# Fitting a helical minibinder to an effector binding domain

The starting design was an 81-residue minibinder that laid its first two helices across strands and a helical patch of its target, an integron-associated effector binding protein domain-containing protein from Planococcaceae. All structures and binding effects described here were computed, not measured.

Target sequence: MQARLVKRERSYMVGIAVSIPSDQQQNIKLNKTVMKRLVSLQRYLTLQGTEEIIAIRSSKQHTEGHFDWVIGYDVPRRFLVHRDFTLCEVPSGTYFVGTKGARVESVYNSMKSHWVMAEMYDENKTLFERYTISGEDKRVEVFSRVKAKVNPLQNYA

Starting binder sequence: SKKKKIEEIKDLIESASEDQEEVIMLILKIIIEKAEELGLSPSLKQKFIEEYGKFEKAIKGKDKKKIKEILKKIIKLLESI

Binder residues Lys5, Ile9, Ile30, Lys34 and Leu38 surrounded target Trp115, whose backbone formed a hydrogen bond with binder Glu8. Binder Lys34 also made a salt bridge with target Glu119, while binder Leu12, Ser15 and Val23 covered the target's N-terminal strand.

Each mutant was made from, and compared with, the reference, meaning the best design so far.

## The surroundings of target Trp115

The predicted affinity of K5A/S15E/M25I/I30K was compromised. The mutant could not be placed reliably on the target. Binder Lys5 and Ile30 had both touched target Trp115, so shortening one and charging the other plausibly spoiled the packing around its indole ring.

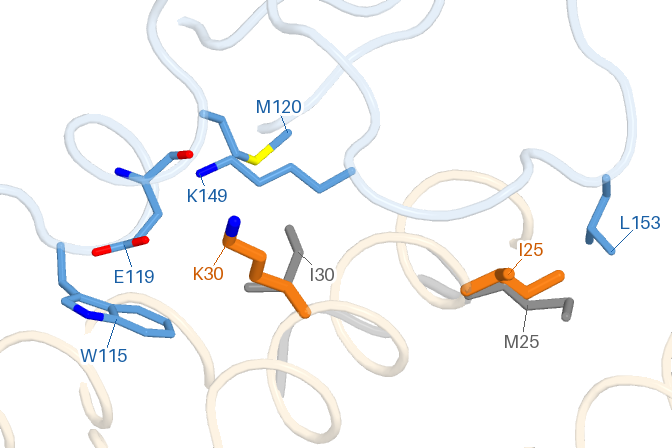
I30K and M25I overlaid on the reference pose near target Trp115, Glu119 and Met120, with old side chains gray, new ones orange and target residues blue. Only one of the repeated predictions is pictured each time, with dashes for its possible hydrogen bonds; the text goes by what most predictions agree on, which may be fewer bonds.

With K4Y/Q20L/K34E, the modelled complex seemed more loosely bound, and its geometry was uncertain. Binder positions 4 and 20 had only grazed the target. A likelier cause was the charge reversal at 34, which put an acid where lysine had paired with target Glu119.

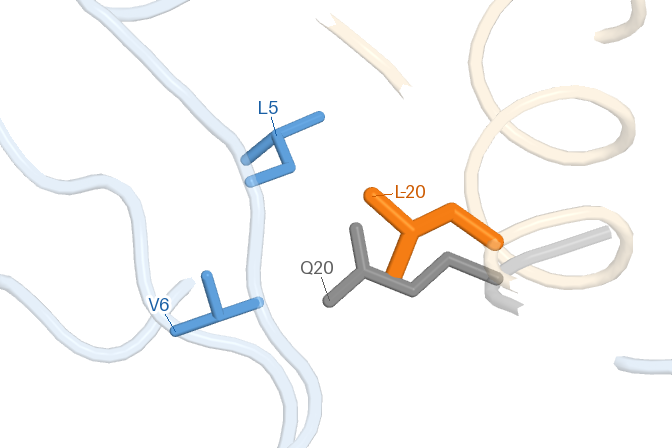
Q20L overlaid on the reference pose beside target Leu5 and Val6.

The E8W/E22R/E33G mutant was predicted to be less able to bind. No dependable arrangement emerged. Of these binder glutamates, only Glu8 had made steady contacts, with target His114 and Trp115. Tryptophan may have crowded that site, while glycine may have destabilized helix 2.

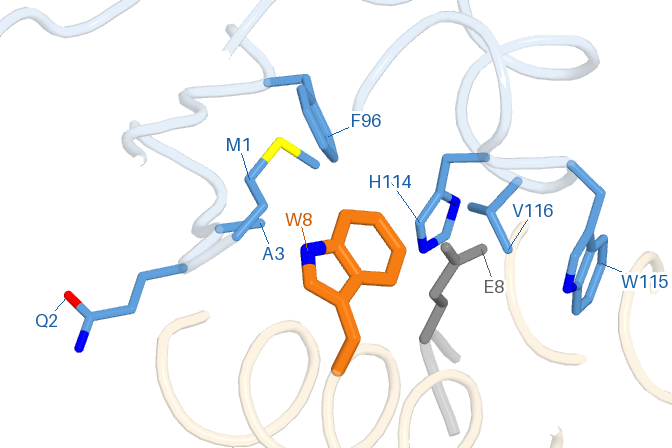
E8W among target Phe96, His114, Trp115 and Val116.

Per the model, E8R/E37D probably lowered affinity. Binder Glu37 had merely brushed target Trp115, so the long, positive arginine beside target His114 was the stronger suspect, although the new contacts could not be established.

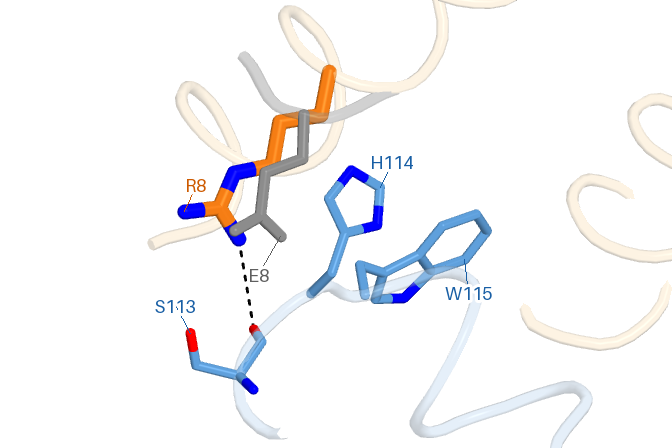
E8R beside target Ser113, His114 and Trp115.

The mutant K5L/K29Y was computed to be affinity-reducing. Its placement was unresolved. The binder lysines had rested against target Trp115 and Val150, respectively. Lysine's flexible hydrocarbon stem can itself provide packing, which a more hydrophobic residue of another shape need not reproduce.

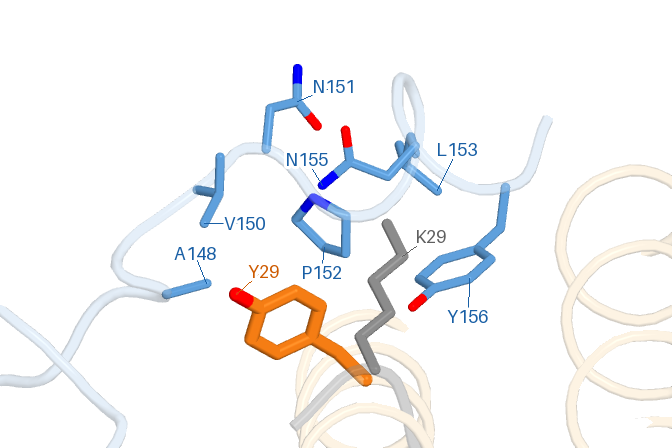
K29Y near target Val150, Pro152 and Tyr156.

With L12A/E37A/L38Y, the binder was expected to bind less tightly, and it found no convincing fit. Alanine probably could not fill the space that binder Leu12 had occupied against target Ala3, Arg4 and Val116. Tyrosine at 38 may also have crowded target Trp115.

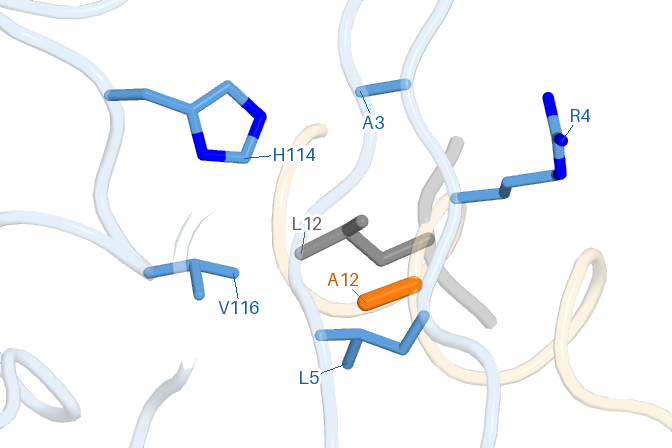
L12A facing target Ala3, Arg4 and Val116.

## The target's N-terminal strand and C-terminal segment

The predicted affinity of E8D/S15D/E22D was essentially unaltered. The shorter binder Asp8 still met target His114 but lost the hydrogen bond to Trp115, and binder Asp15 scarcely reached target Arg4. A new salt bridge from binder Asp22 to target Lys7 may have compensated.

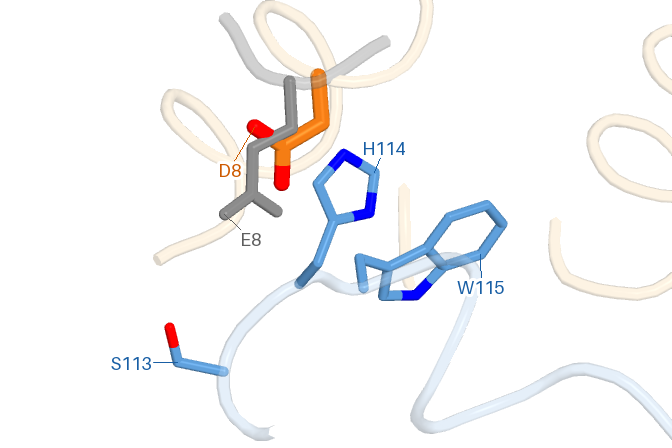
E8D beside target Ser113, His114 and Trp115.

With E22D/L26A/K29F, the modelled complex seemed about as tightly bound, so the starting design remained the reference. Binder Ala26 largely withdrew from target Met120. In a possible trade, binder Phe29 extended its reach from target Val150 to Pro152, Asn155 and Tyr156, and binder Asp22 met target Ala148.

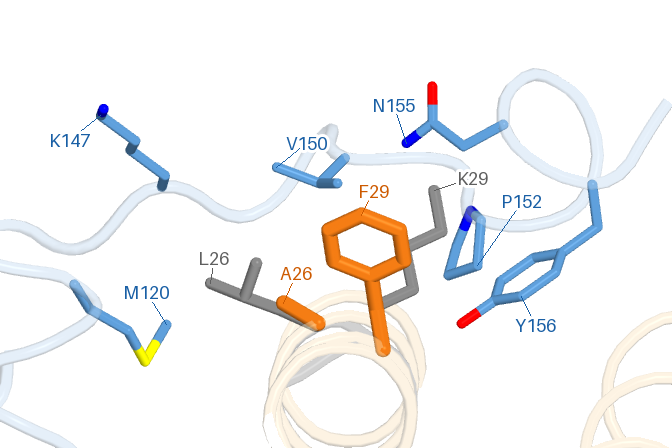
K29F and L26A near target Met120, Val150 and Pro152, with the old binder overlaid on the new pose.

The L26R/K29Q mutant was predicted to be better able to bind and became the reference. Binder position 26 exchanged target Met120 for Ala148. Binder Gln29 kept target Val150, added Leu153 and hydrogen-bonded to the backbone of Asn151. Together, these long polar side chains apparently suited the C-terminal segment, although the binder's Lys34 salt bridge was lost.

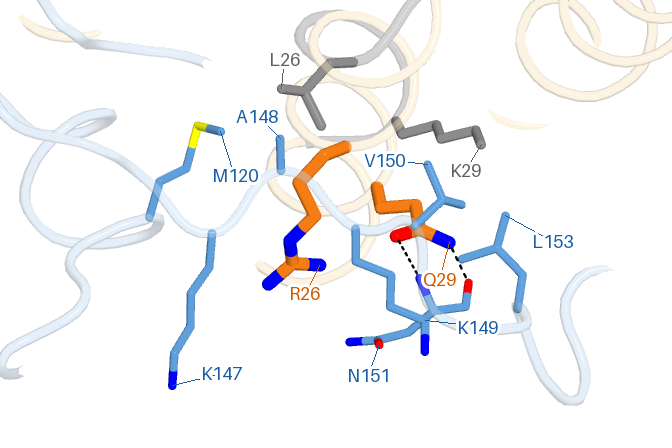
K29Q and L26R alongside target Ala148, Val150, Asn151 and Leu153.

## Helices 1 and 2 across the central patch

Per the model, I31S/E33G probably lowered affinity. Glycine removed binder Glu33's contact with target Tyr156, and binder Arg26 left target Ala148, though polar contacts formed elsewhere. Neither residue at binder position 31 steadily touched the target, so serine may have weakened the binder's own core.

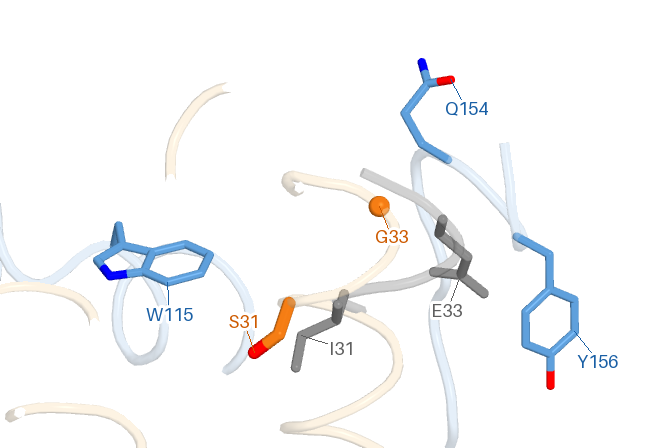
E33G and I31S with target Trp115, Gln154 and Tyr156.

The mutant E8Q/D19Q/I30L was computed to be affinity-enhancing and was carried forward. Binder Gln8, whose amide can donate as well as accept hydrogen bonds, bonded to the backbone of target Ser113 in addition to Trp115. Binder Leu30 kept target Trp115 and Glu119 and added Met120, suggesting a better hydrophobic fit. On the binder, Gln19 made no lasting contact, and Lys34 regained its salt bridge.

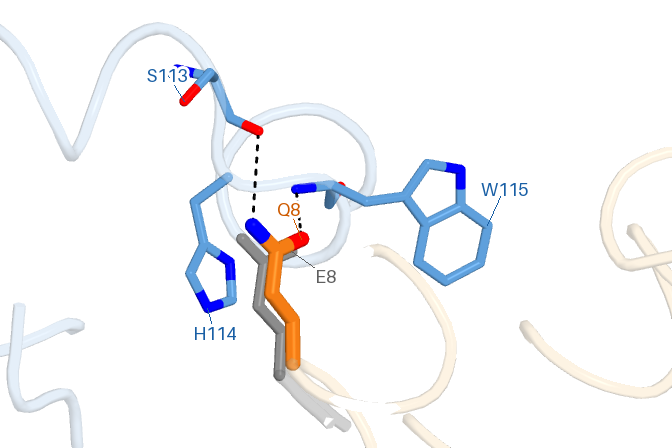
E8Q beside target Ser113, His114 and Trp115.

With I9R/R26A/I27E/L38F, the binder was expected to bind far less tightly. No reliable complex was obtained. Binder Ile9 and Ile27 had lain against target Trp115 and Leu5, respectively, and burying charges there was probably costly. The other replacements also altered contact positions, so blame could not be apportioned.

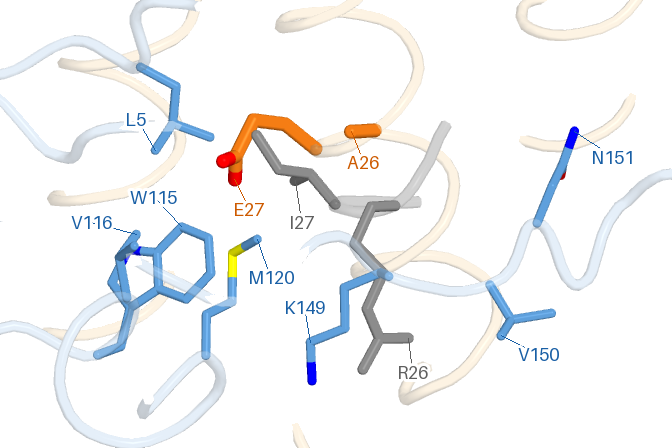
R26A and I27E near target Leu5, Val116 and Met120.

The predicted affinity of L12Q/Y52I was severely compromised, leaving the binding mode undefined. Binder Leu12 had nestled among target Ala3, Arg4, Leu5, His114 and Val116, where a polar amide was probably a poor substitute. The binder's Tyr52, on helix 3, had touched target Leu153, and its loss may have contributed.

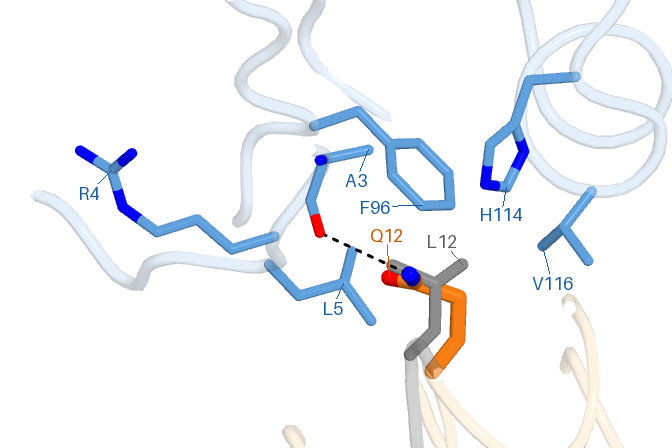
L12Q among target Ala3, Leu5, Phe96 and Val116.

## The connecting loop and its flanking helices

With S17A/Q20D/Q29I, the modelled complex seemed more tightly bound, and this mutant became the reference. In the binder's loop, position 20 traded a hydrogen bond to the backbone of target Leu5 for one to Thr94, a suitable partner for a carboxylate. Binder Ile29 lost the hydrogen bond to target Asn151 but lay along Asn151, Pro152 and Leu153. Binder Ala17 stayed clear of the interface, while binder Ser15 took over bonding to the target's Leu5 backbone.

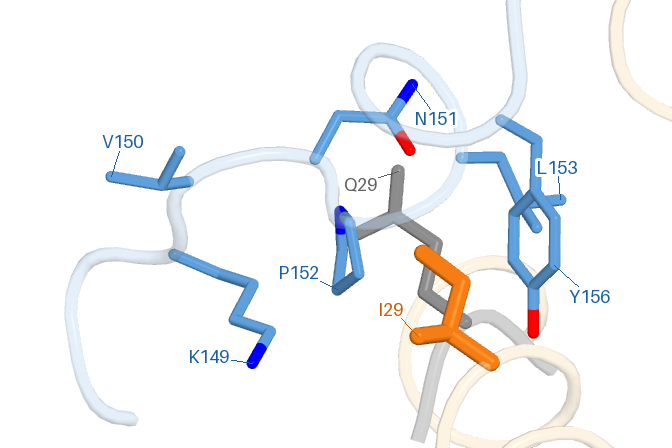
Q29I alongside target Asn151, Pro152 and Leu153.

The Q8Y/S15R/Y52F mutant was predicted to be much less able to bind. Its position on the target was uncertain. Binder Gln8 and Ser15 had both hydrogen-bonded to the target backbone, and bulkier residues may have prevented that close approach. Binder Tyr52 had no persistent target contact in this reference.

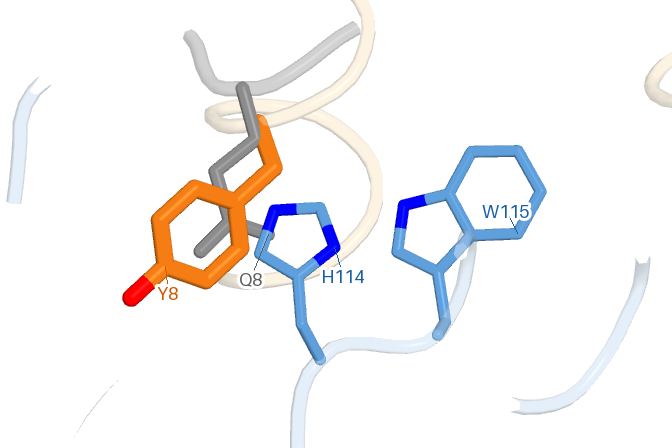
Q8Y beside target His114 and Trp115.

Per the model, I9V/A16G/I29Q/I67M probably boosted affinity, and all four replacements were retained. The smaller binder Val9 touched target Val116 as well as Trp115, while binder Lys5 replaced Gln8 as the hydrogen-bonding partner of that tryptophan. Helix 1 may have seated more snugly. Binder Gly16, like the alanine before it, only skimmed target Leu5, Gln29 gave up the isoleucine's contacts, and Met67 on helix 4 made none.

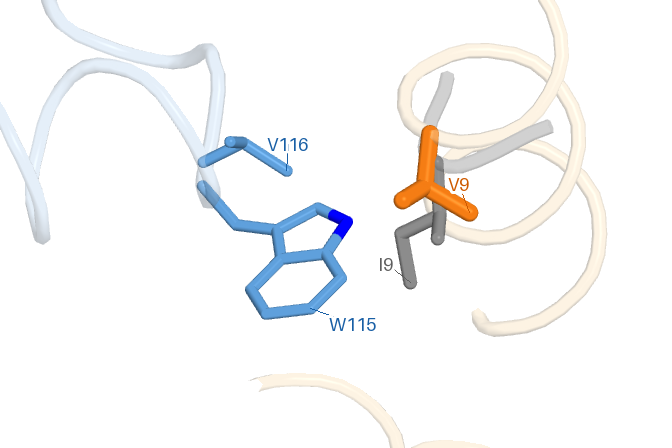
I9V against target Trp115 and Val116.

## The periphery of the interface

The mutant Y52F/I81V was computed to be roughly affinity-neutral and was not retained. Neither binder position, in helix 3 or at the C-terminus, engaged the target before or after. This suggested that Y52F had contributed little to the loss with Q8Y/S15R/Y52F.

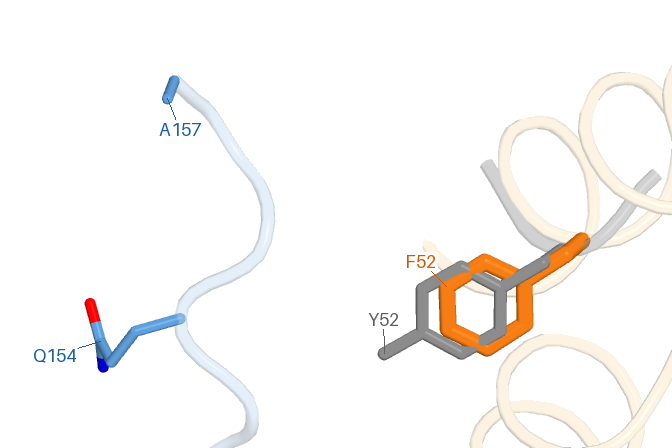
Y52F with target Gln154 and Ala157.

## Contacts around target Met120 and His114

With Q8E/S15N/R26L/A35I, the binder was expected to bind far less tightly. It shifted on the target. Binder Leu26 still touched target Met120 and Lys149 but lacked arginine's hydrogen bond to the Lys147 backbone. Binder Asn15 bonded to target Ala3 instead of Leu5, binder Glu8 took over the hydrogen bond to target Trp115, and binder Ile35 made no contact. The rearranged polar anchors may explain the loss.

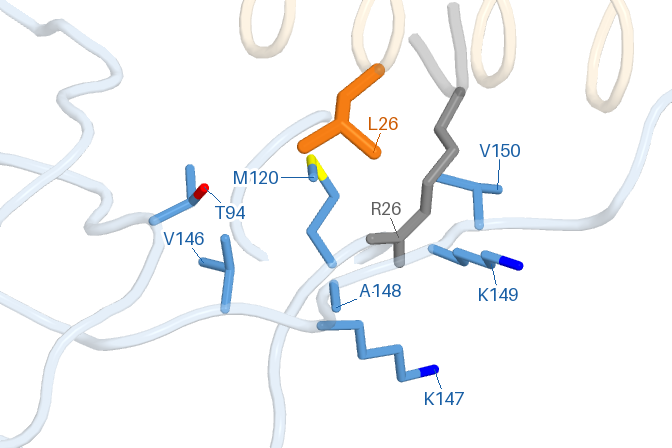
R26L among target Thr94, Met120, Lys147 and Lys149.

The predicted affinity of Q8S/V9F/E33Y/K34N was severely compromised. Binder Ser8 hydrogen-bonded to target His114 but lost glutamine's packing, and binder Phe9 no longer met target Val116. Neutral binder Asn34 could not sustain the salt bridge with target Glu119, while binder Tyr33 added only glancing contacts. These losses around target Trp115 probably acted together.

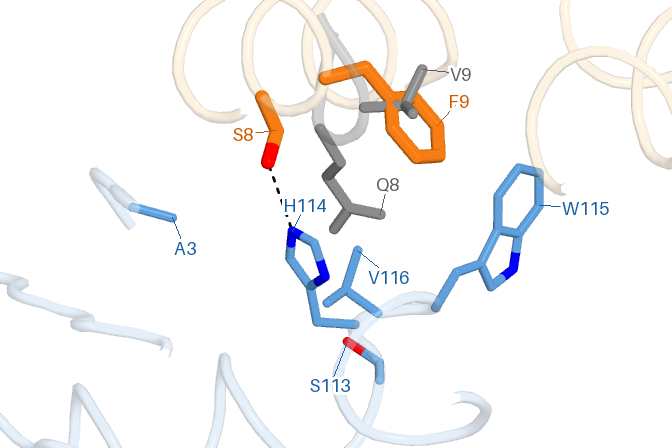
Q8S and V9F near target His114, Trp115 and Val116.

## The interface as a whole

The best design was the reference established by I9V/A16G/I29Q/I67M. It had a confidently modelled interface and was predicted to bind far better than the starting design, from which it differed by E8Q/I9V/A16G/S17A/D19Q/Q20D/L26R/K29Q/I30L/I67M.

Final binder sequence: SKKKKIEQVKDLIESGAEQDEEVIMRILQLIIEKAEELGLSPSLKQKFIEEYGKFEKAIKGKDKKKMKEILKKIIKLLESI

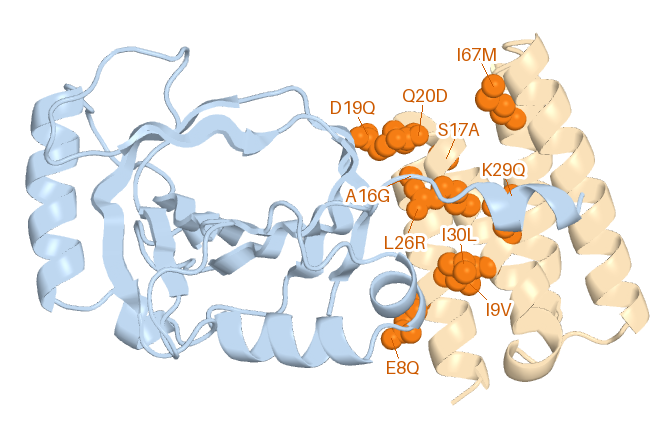
The final complex, with the target pale blue, the binder pale orange and side chains that differ from the start as orange spheres.

The predictions favored an aliphatic center on the binder: Val9, Leu30, Leu38 and the stems of Lys5 and Lys34 around target Trp115. Binder Leu12 bridged the target's N-terminal strand, Phe96 and Val116, while binder Val23 covered target Leu5 and binder Ile27 met target Met120.

Around this center, they favored polar residues of suitable reach: glutamine at binder position 8 beside target His114, serine at 15 for the target's Leu5 backbone, aspartate at 20 for target Thr94, arginine at 26 for the target's Lys147 backbone, and a positive charge at 34 for target Glu119. Binder position 29 showed no consistent preference.

The predictions disfavored binders with charges at 9, 27 or 30, a small or polar residue at 12, aromatic bulk at 8, 9 or 38, arginine at 8 or 15, glycine at 33, or loss of lysine at 5 or 34. Because replacements were always made in groups, each of these preferences remained an inference from combinations.